The target was the putative transcriptional regulator MerR from Planctomycetota, possibly a single domain of it.

Target sequence: MTPPTDDLTLDELCQDATRLLQKHGLLDAQTDGRVSDAPDARTVRYYTTMGLVDRPRIVDREARYGWRQVLQVLTIKALQHQGRPLLQIQKLLYGRSEAELESVLRGVTERPQQRRPAVKTVTVREVVLEPGLRLLVEDGFAASDADSLVARFRAAVAALSASNGGSPS

Starting nanobody (numbered sequentially, not by an antibody scheme): EVQLVESGGGLVQPGGSLRLSCTASGMRRPNSDMGWYRQAPGNQRELAATIDVLGFAEYADSVKGRFTISRDKNTVYLQMNSLKPEDTAVYYCHLELFLSLTRSENYWGQGTQVTVSS

Co-folded model of the target and the binder:
Amino acid sequence: MTPPTDDLTLDELCQDATRLLQKHGLLDAQTDGRVSDAPDARTVRYYTTMGLVDRPRIVDREARYGWRQVLQVLTIKALQHQGRPLLQIQKLLYGRSEAELESVLRGVTERPQQRRPAVKTVTVREVVLEPGLRLLVEDGFAASDADSLVARFRAAVAALSASNGGSPS
Amino acid sequence: EVQLVESGGGLVQPGGSLRLSCTASGMRRPNSDMGWYRQAPGNQRELAATIDVLGFAEYADSVKGRFTISRDKNTVYLQMNSLKPEDTAVYYCHLELFLSLTRSENYWGQGTQVTVSS
């Protein structure tokens, strides 16, 4: 028996939607410290009130969301990114299936011309361990085996010390 | 418990075709990237192709135009055409399951041998 995939919390819905919107360039960049237009819990609840996003299931007094609601949020944000007002978006999305929502998303997210992969970008967090030593961690990293990771880190530090030191005392 | 079931490898002559498939199960979140990495003897494992949950694909330059990745929910397919001896490698199904903006889990298949030889 396969567990259902429609068991997201509201925060998880917002995180999944935000990640996909960021990956596909559908969020406005912050330009002077203003807050991003990423979907947050208040915005999703507002969409639910307007009938743009399906109401969640209630399990043990908690709202639970699925892939359909993720698609609805993505499609709303993608159409807003094109400059469409919510009333128009509501009319466009009324009654659409998951397949139809996916089709709308593909139409909005397709690039005007094929992008050459000359530059690959990766989001990283930078941790300053001490002056002169920084750890760069790619977004979404999670160690699957902490002991193995610690062992590899110790080996790397030892290698860097031997290379940089040049003259052990 | 996440499981990846791979099929489709084998031996083929240069210019031939193979189709790999991989089905993922046991995920509790829908947002994931799936694809294949390959590793030839003596080399590091490298990306061949990947596809996200919305169907957007990326390819290594060495396989563009010859390989096509596609996805139906949790099953991913790699159609490999015009195979060359340098495509000989173990191909590993890969799943990256996104848990948050900053966390993901990575899962690997057992690998399947693809050998291109006359």

All structures and outcomes below were computed predictions, and none was tested by experiment.

The binder's Ser100Ala mutant was predicted to be about as able to bind the target as the starting design, which remained the current lead. Serine and alanine at this CDR3 position both only grazed target Gln15, so the hydroxyl probably contributed little. Neighbouring binder Leu101 lost its packing against Gln15 at no apparent cost.

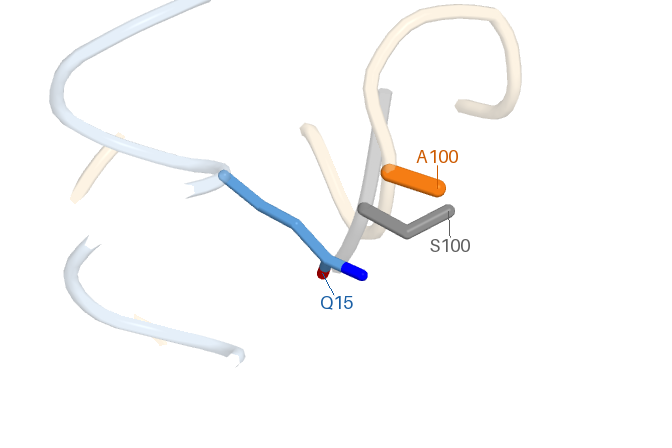
Ser100Ala beside target Gln15, with the old side chain in gray, the new one in orange and target residues in blue. Here and below, any dashes link polar atoms that lie close in one sampled model; a bond that most other predictions lack is treated as absent in the text.

Carrying Arg29Gln and Pro30Glu, the nanobody was predicted to be a far weaker binder than the current lead. In CDR1, Arg29 had lain against target Leu8 and Glu12 and formed salt bridges with Glu12 and Asp16, while Pro30 had rested on target Leu8 and Trp67. The mutant could not be placed reliably. Removing a positive charge and adding a negative one beside an acidic patch plausibly hurt, though the two effects were not separated.

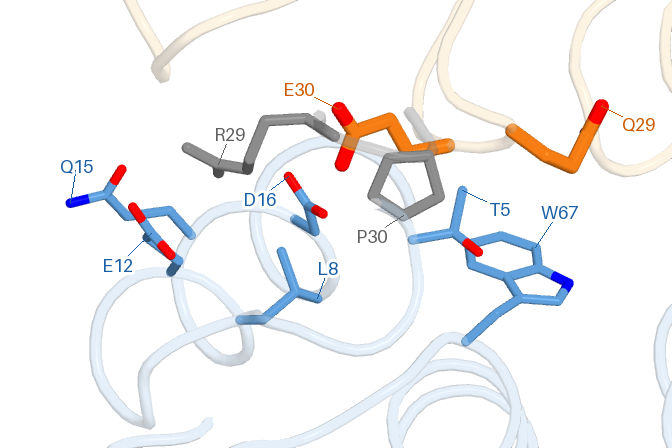
Arg29Gln and Pro30Glu with target Leu8, Glu12, Asp16 and Trp67.

Arg29Tyr with Pro30Met against the current lead was roughly a tie in predicted binding. The binder shifted, and Tyr29 met target Asp6 in place of the arginine's former partners, while Met30 spread over target Asp6, Leu8, Gly66 and Trp67. Binder Arg28 took over the salt bridge to target Asp16, and binder Phe56 reached target Arg106. These gains may have offset the losses, which included the packing of binder Asn31 on target Leu20 and of binder Leu101 on target Gln15.

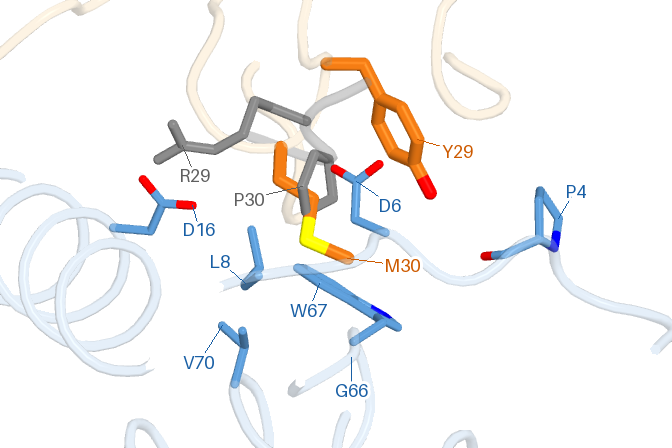
Arg29Tyr and Pro30Met with target Asp6, Leu8, Asp16, Gly66 and Trp67.

As a mutant of the current lead, Arg29Asn with Leu54Ile was modelled as a much weaker binder. Leu54, in CDR2, had sat against a hydrophobic patch formed by target Leu20, Trp67 and Leu74, and the mutant had no dependable pose. Isoleucine branches closer to the backbone and may have fitted that patch poorly, while asparagine lacked the charge for Arg29's salt bridges. Either could have caused the drop.

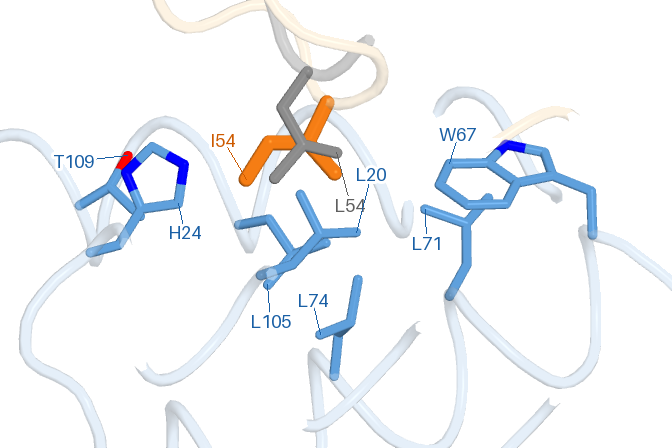
Leu54Ile among target Leu20, Trp67 and Leu74.

Leu54Ala alone was expected to leave the nanobody far less able to bind the target. No convincing complex emerged. A methyl group could hardly span the space leucine had filled against target Leu20, Trp67 and Leu74, which suggested that this nonpolar contact anchored the binder.

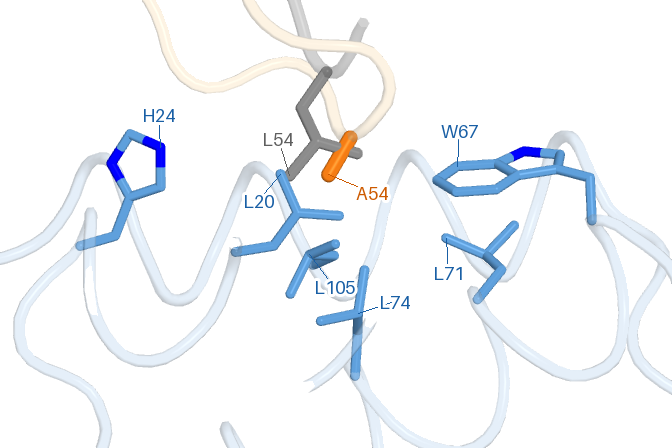
Leu54Ala with target Leu20, His24, Trp67 and Leu74.

With Asp52Gln, the nanobody was a weaker binder than the current lead in the predictions. Asp52 of CDR2 had packed against target Lys23, formed a salt bridge with it and hydrogen-bonded to target His24. The mutant's position on the target was uncertain. Glutamine can still hydrogen-bond but is longer and neutral, so charge, reach or both probably mattered.

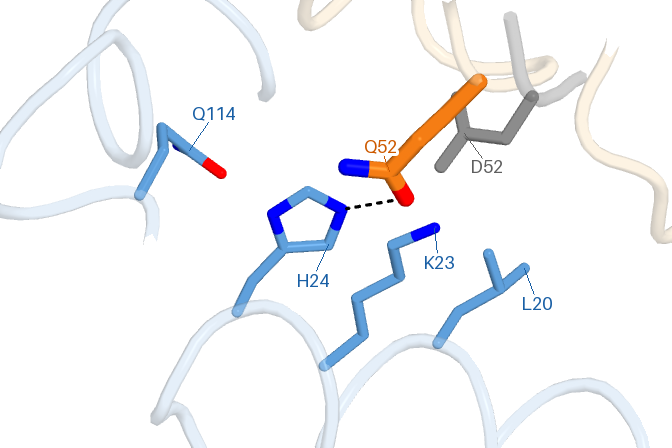
Asp52Gln near target Lys23 and His24.

Between Leu54Ala with Arg103Tyr and the current lead, the predicted advantage went heavily to the lead. Binder Arg103, in CDR3, had made no lasting contact with the target, and the mutant found no clear binding mode. Leu54Ala had already done similar harm alone, so lost hydrophobic packing was a sufficient explanation, and the tyrosine offered no rescue.

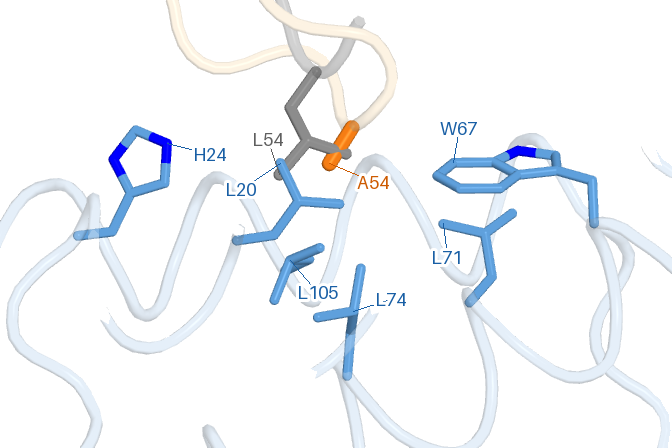
Leu54Ala facing target Leu20, Trp67, Leu74 and Leu105.

The Leu54Phe version of the current lead was computed to bind far more weakly. Leucine's contacts with target Leu20, Trp67 and Leu74 gave way to an unreliable pose. Since both a smaller and a larger nonpolar side chain had fared badly, the patch seemed to select for shape as well as hydrophobicity.

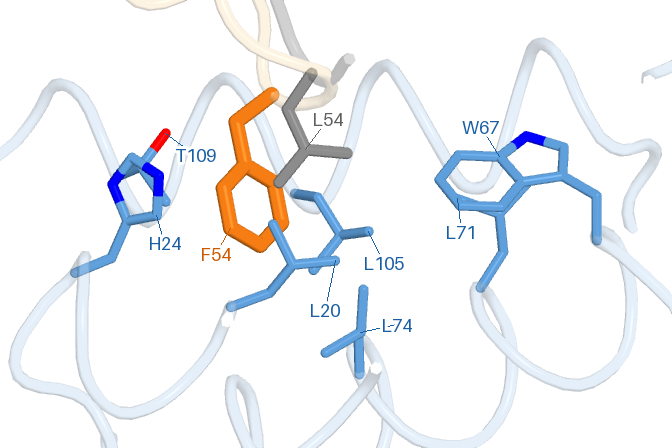
Leu54Phe among target Leu20, His24, Trp67 and Leu74.

Asp33Trp with Phe98Val was predicted to make the nanobody much less able to bind. Asp33 in CDR1 had formed a salt bridge with target Lys23, and Phe98 in CDR3 had leaned on target Arg19. The mutant could not be positioned with confidence. Tryptophan put a bulky neutral ring where a charge had paired, and valine offered arginine less surface, so both replacements were plausible causes.

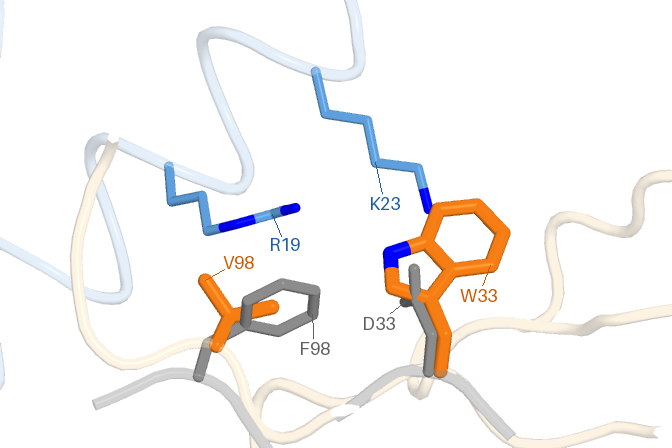
Asp33Trp and Phe98Val with target Arg19 and Lys23, the mutant laid onto the earlier design's pose.

Carrying Arg29Pro, the nanobody was expected to bind more weakly than the current lead. Proline gave up the salt bridges to target Glu12 and Asp16 and only brushed target Leu8. The pose shifted, letting binder Arg28 pack against Leu8 and Glu12 and pair with Asp16, but binder Pro30, Asn31 and Leu101 came away from target Leu8, Leu20 and Gln15, respectively. A neighbouring arginine stepping in was apparently not enough by itself.

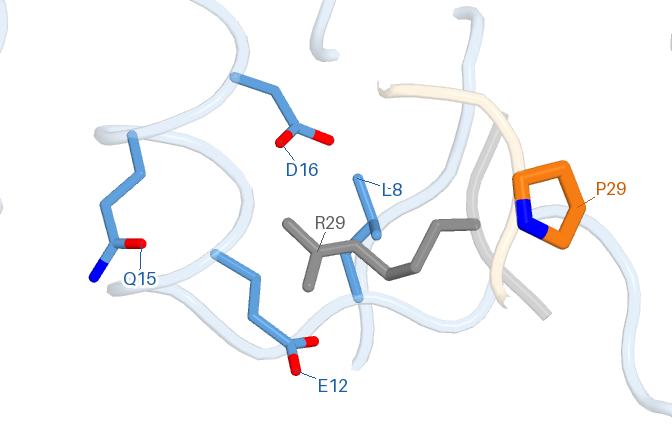
Arg29Pro with target Leu8, Glu12, Gln15 and Asp16.

Pro30Tyr with Arg103Ile held the predicted advantage over the current lead and took its place. Where proline had touched target Leu8 and Trp67, Tyr30 lay against target Pro4 and Trp67 and hydrogen-bonded to the Pro4 backbone. Binder Arg28 gained packing and a hydrogen bond to the backbone at target Asp7, plus a salt bridge with target Glu12, while binder Leu101 left target Gln15. Position 103 made no steady contact before or after. A better hold on the target's N-terminal loop was therefore the likelier explanation, although neither replacement was tested alone.

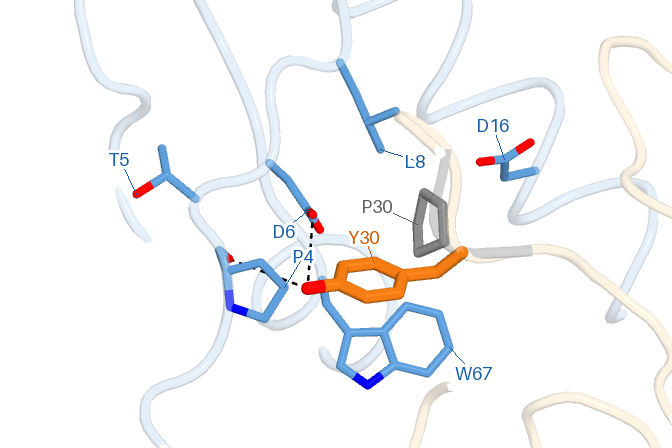
Pro30Tyr with target Pro4, Leu8 and Trp67.

As a mutant of this new lead, Arg29Lys with Leu54Glu was a far weaker binder by prediction. It yielded no trustworthy pose. Lysine kept the charge that had paired with target Glu12 and Asp16, though not arginine's geometry. Glutamate brought a carboxylate, which is costly to bury, to target Leu20, Trp67 and Leu74. That looked the harsher change, but it was not isolated.

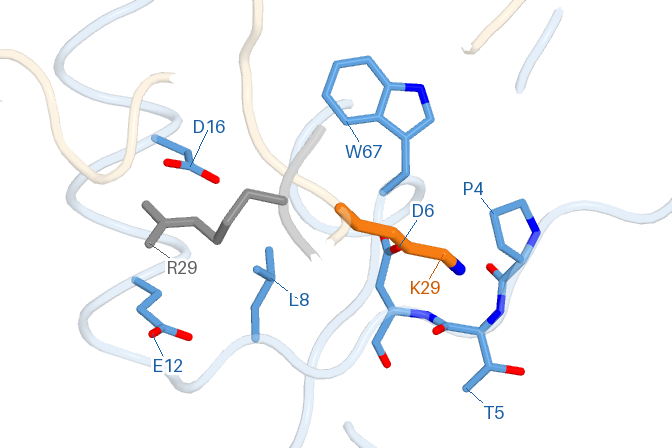
Arg29Lys with target Leu8, Glu12 and Asp16, the mutant laid onto the earlier design's pose.

Leu54Phe with Phe56Tyr was modelled as leaving the nanobody far less able to bind. Phe56 in CDR2 had contacted target His24, Thr109 and Glu110, and the mutant's placement was too doubtful to show new contacts. Phenylalanine at binder position 54 had already been damaging alone, so the result said little about the added hydroxyl at 56.

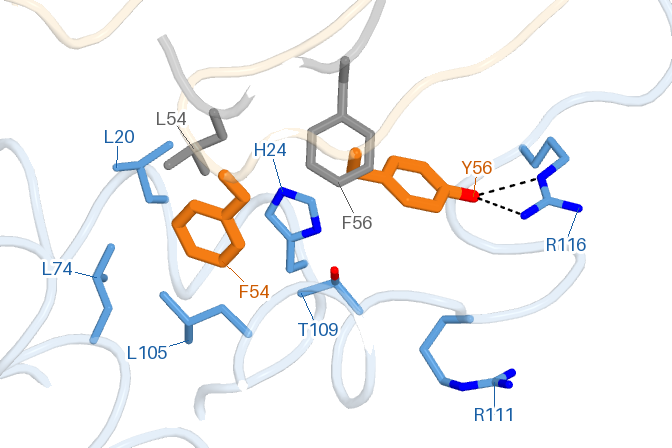
Leu54Phe and Phe56Tyr with target Leu20, His24, Leu74 and Thr109.

With Phe56Leu and Phe98Tyr, the nanobody was predicted to be a stronger binder than the current lead, and both replacements were kept. Leu56 stayed on target His24 and traded target Thr109 and Glu110 for Lys23. Tyr98 preserved the ring's packing against target Arg19 and added a hydrogen bond to it, something a phenylalanine side chain cannot offer. Binder Asp33 also gained a salt bridge with Arg19 and binder Leu54 reached His24, while binder Arg28 lost its packing on target Asp7. Closer engagement of the helix bearing Arg19 may have explained the gain, which belonged to the pair.

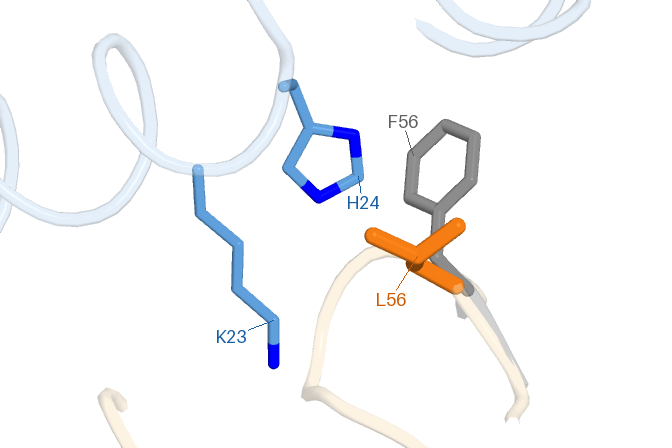
Phe56Leu with target Lys23 and His24, the old binder laid onto the new pose.

In Asp52Tyr versus the current lead, computed binding favored the lead by a wide margin. The aspartate had been paired with target Lys23 and hydrogen-bonded to target His24, and no credible pose was found with tyrosine. Together with the glutamine result, this pointed to a need for a short, acidic side chain.

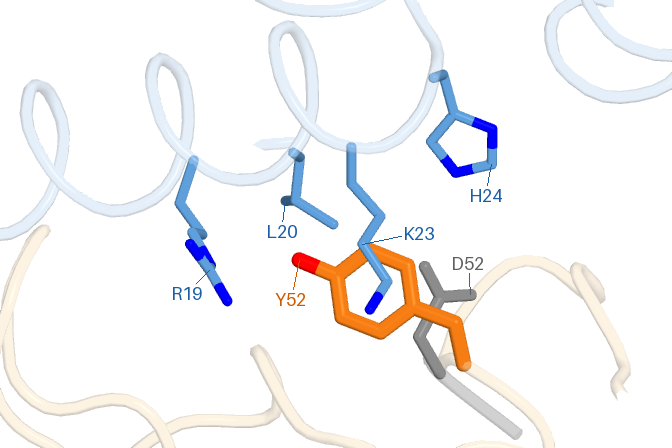
Asp52Tyr with target Arg19, Leu20, Lys23 and His24.

The Arg29Asp and Tyr30Arg version of the current lead was predicted to be a weaker binder. In a shifted pose, Arg30 inherited Arg29's packing on target Leu8 and Glu12 and its salt bridges to Glu12 and Asp16. Asp29 lay against target Trp67, which Tyr30 had covered along with target Asp6. Backbone hydrogen bonds appeared from binder Asn31 to target Asp16 and from binder Leu101 to target Arg19. However, Arg19 lost its polar links to binder Asn31 and Asp33, and binder Leu54 left Trp67. Moving the charge along the loop thus seemed to preserve its pairing at the expense of the surrounding fit.

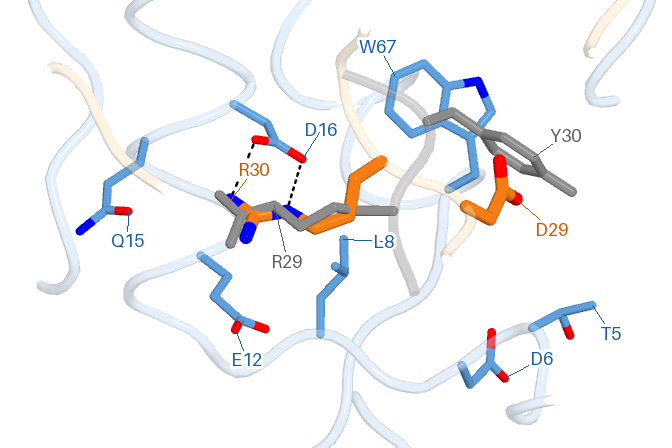
Arg29Asp and Tyr30Arg with target Asp6, Leu8, Glu12, Asp16 and Trp67.

Arg28Asn was expected to leave the nanobody better able to bind, and this mutant became the current lead. Arg28 in CDR1 had hydrogen-bonded to the backbone of target Asp7 and paired with target Glu12, whereas Asn28 merely skimmed target Pro4, Thr5, Asp7 and Leu8. Binder Arg29 also lost its hold on Glu12, while binder Leu101 gained a backbone hydrogen bond to target Gln15. These contacts did not readily explain the improvement.

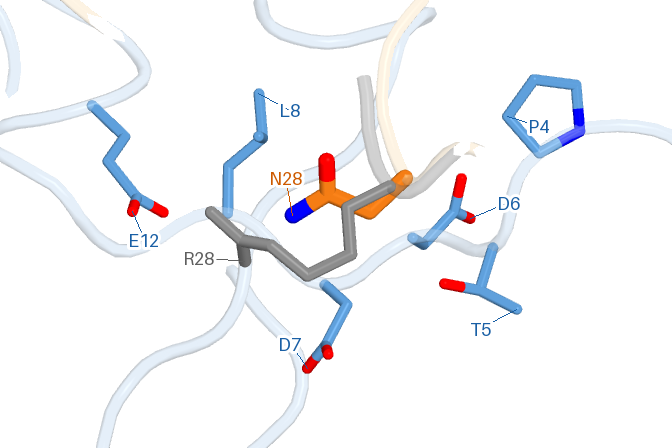
Arg28Asn with target Pro4, Thr5, Asp7, Leu8 and Glu12.

The best design overall carried Arg28Asn, Pro30Tyr, Phe56Leu, Phe98Tyr and Arg103Ile. It was predicted to bind far better than the starting nanobody, with moderate confidence in the modelled interface.

Final sequence: EVQLVESGGGLVQPGGSLRLSCTASGMNRYNSDMGWYRQAPGNQRELAATIDVLGLAEYADSVKGRFTISRDKNTVYLQMNSLKPEDTAVYYCHLELYLSLTISENYWGQGTQVTVSS

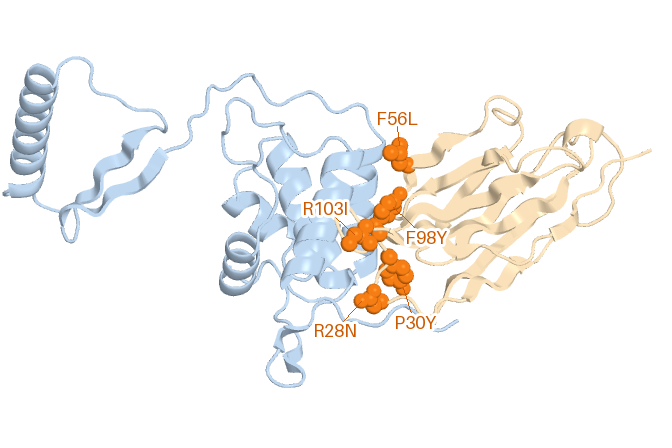
The final complex, with the target in pale blue, the binder in pale orange and the side chains that differ from the start as orange spheres.

The predictions favored a binder with a closely fitted hydrophobic centre and complementary charges around it. At the centre was binder Leu54, finally against target Leu20, His24, Leu74 and Leu105, with binder Val53 on target Leu20 and Trp67. Binder Asp52 served target Lys23 and His24, binder Asp33 paired with target Arg19 and Lys23, and binder Arg29 and Asn31 held target Asp16. Tyrosines able both to pack and to hydrogen-bond appeared to suit binder positions 30 and 98, as leucine did 56, although each arrived with another replacement. Binder Leu101 covered target Gln15, Thr18 and Arg19, and asparagine was preferred to arginine at binder position 28.

The predictions argued most clearly against changing the size of binder Leu54 or putting a larger, neutral residue in place of Asp52. Replacing binder Arg29 was also risky, having been tolerated only as tyrosine alongside Met30.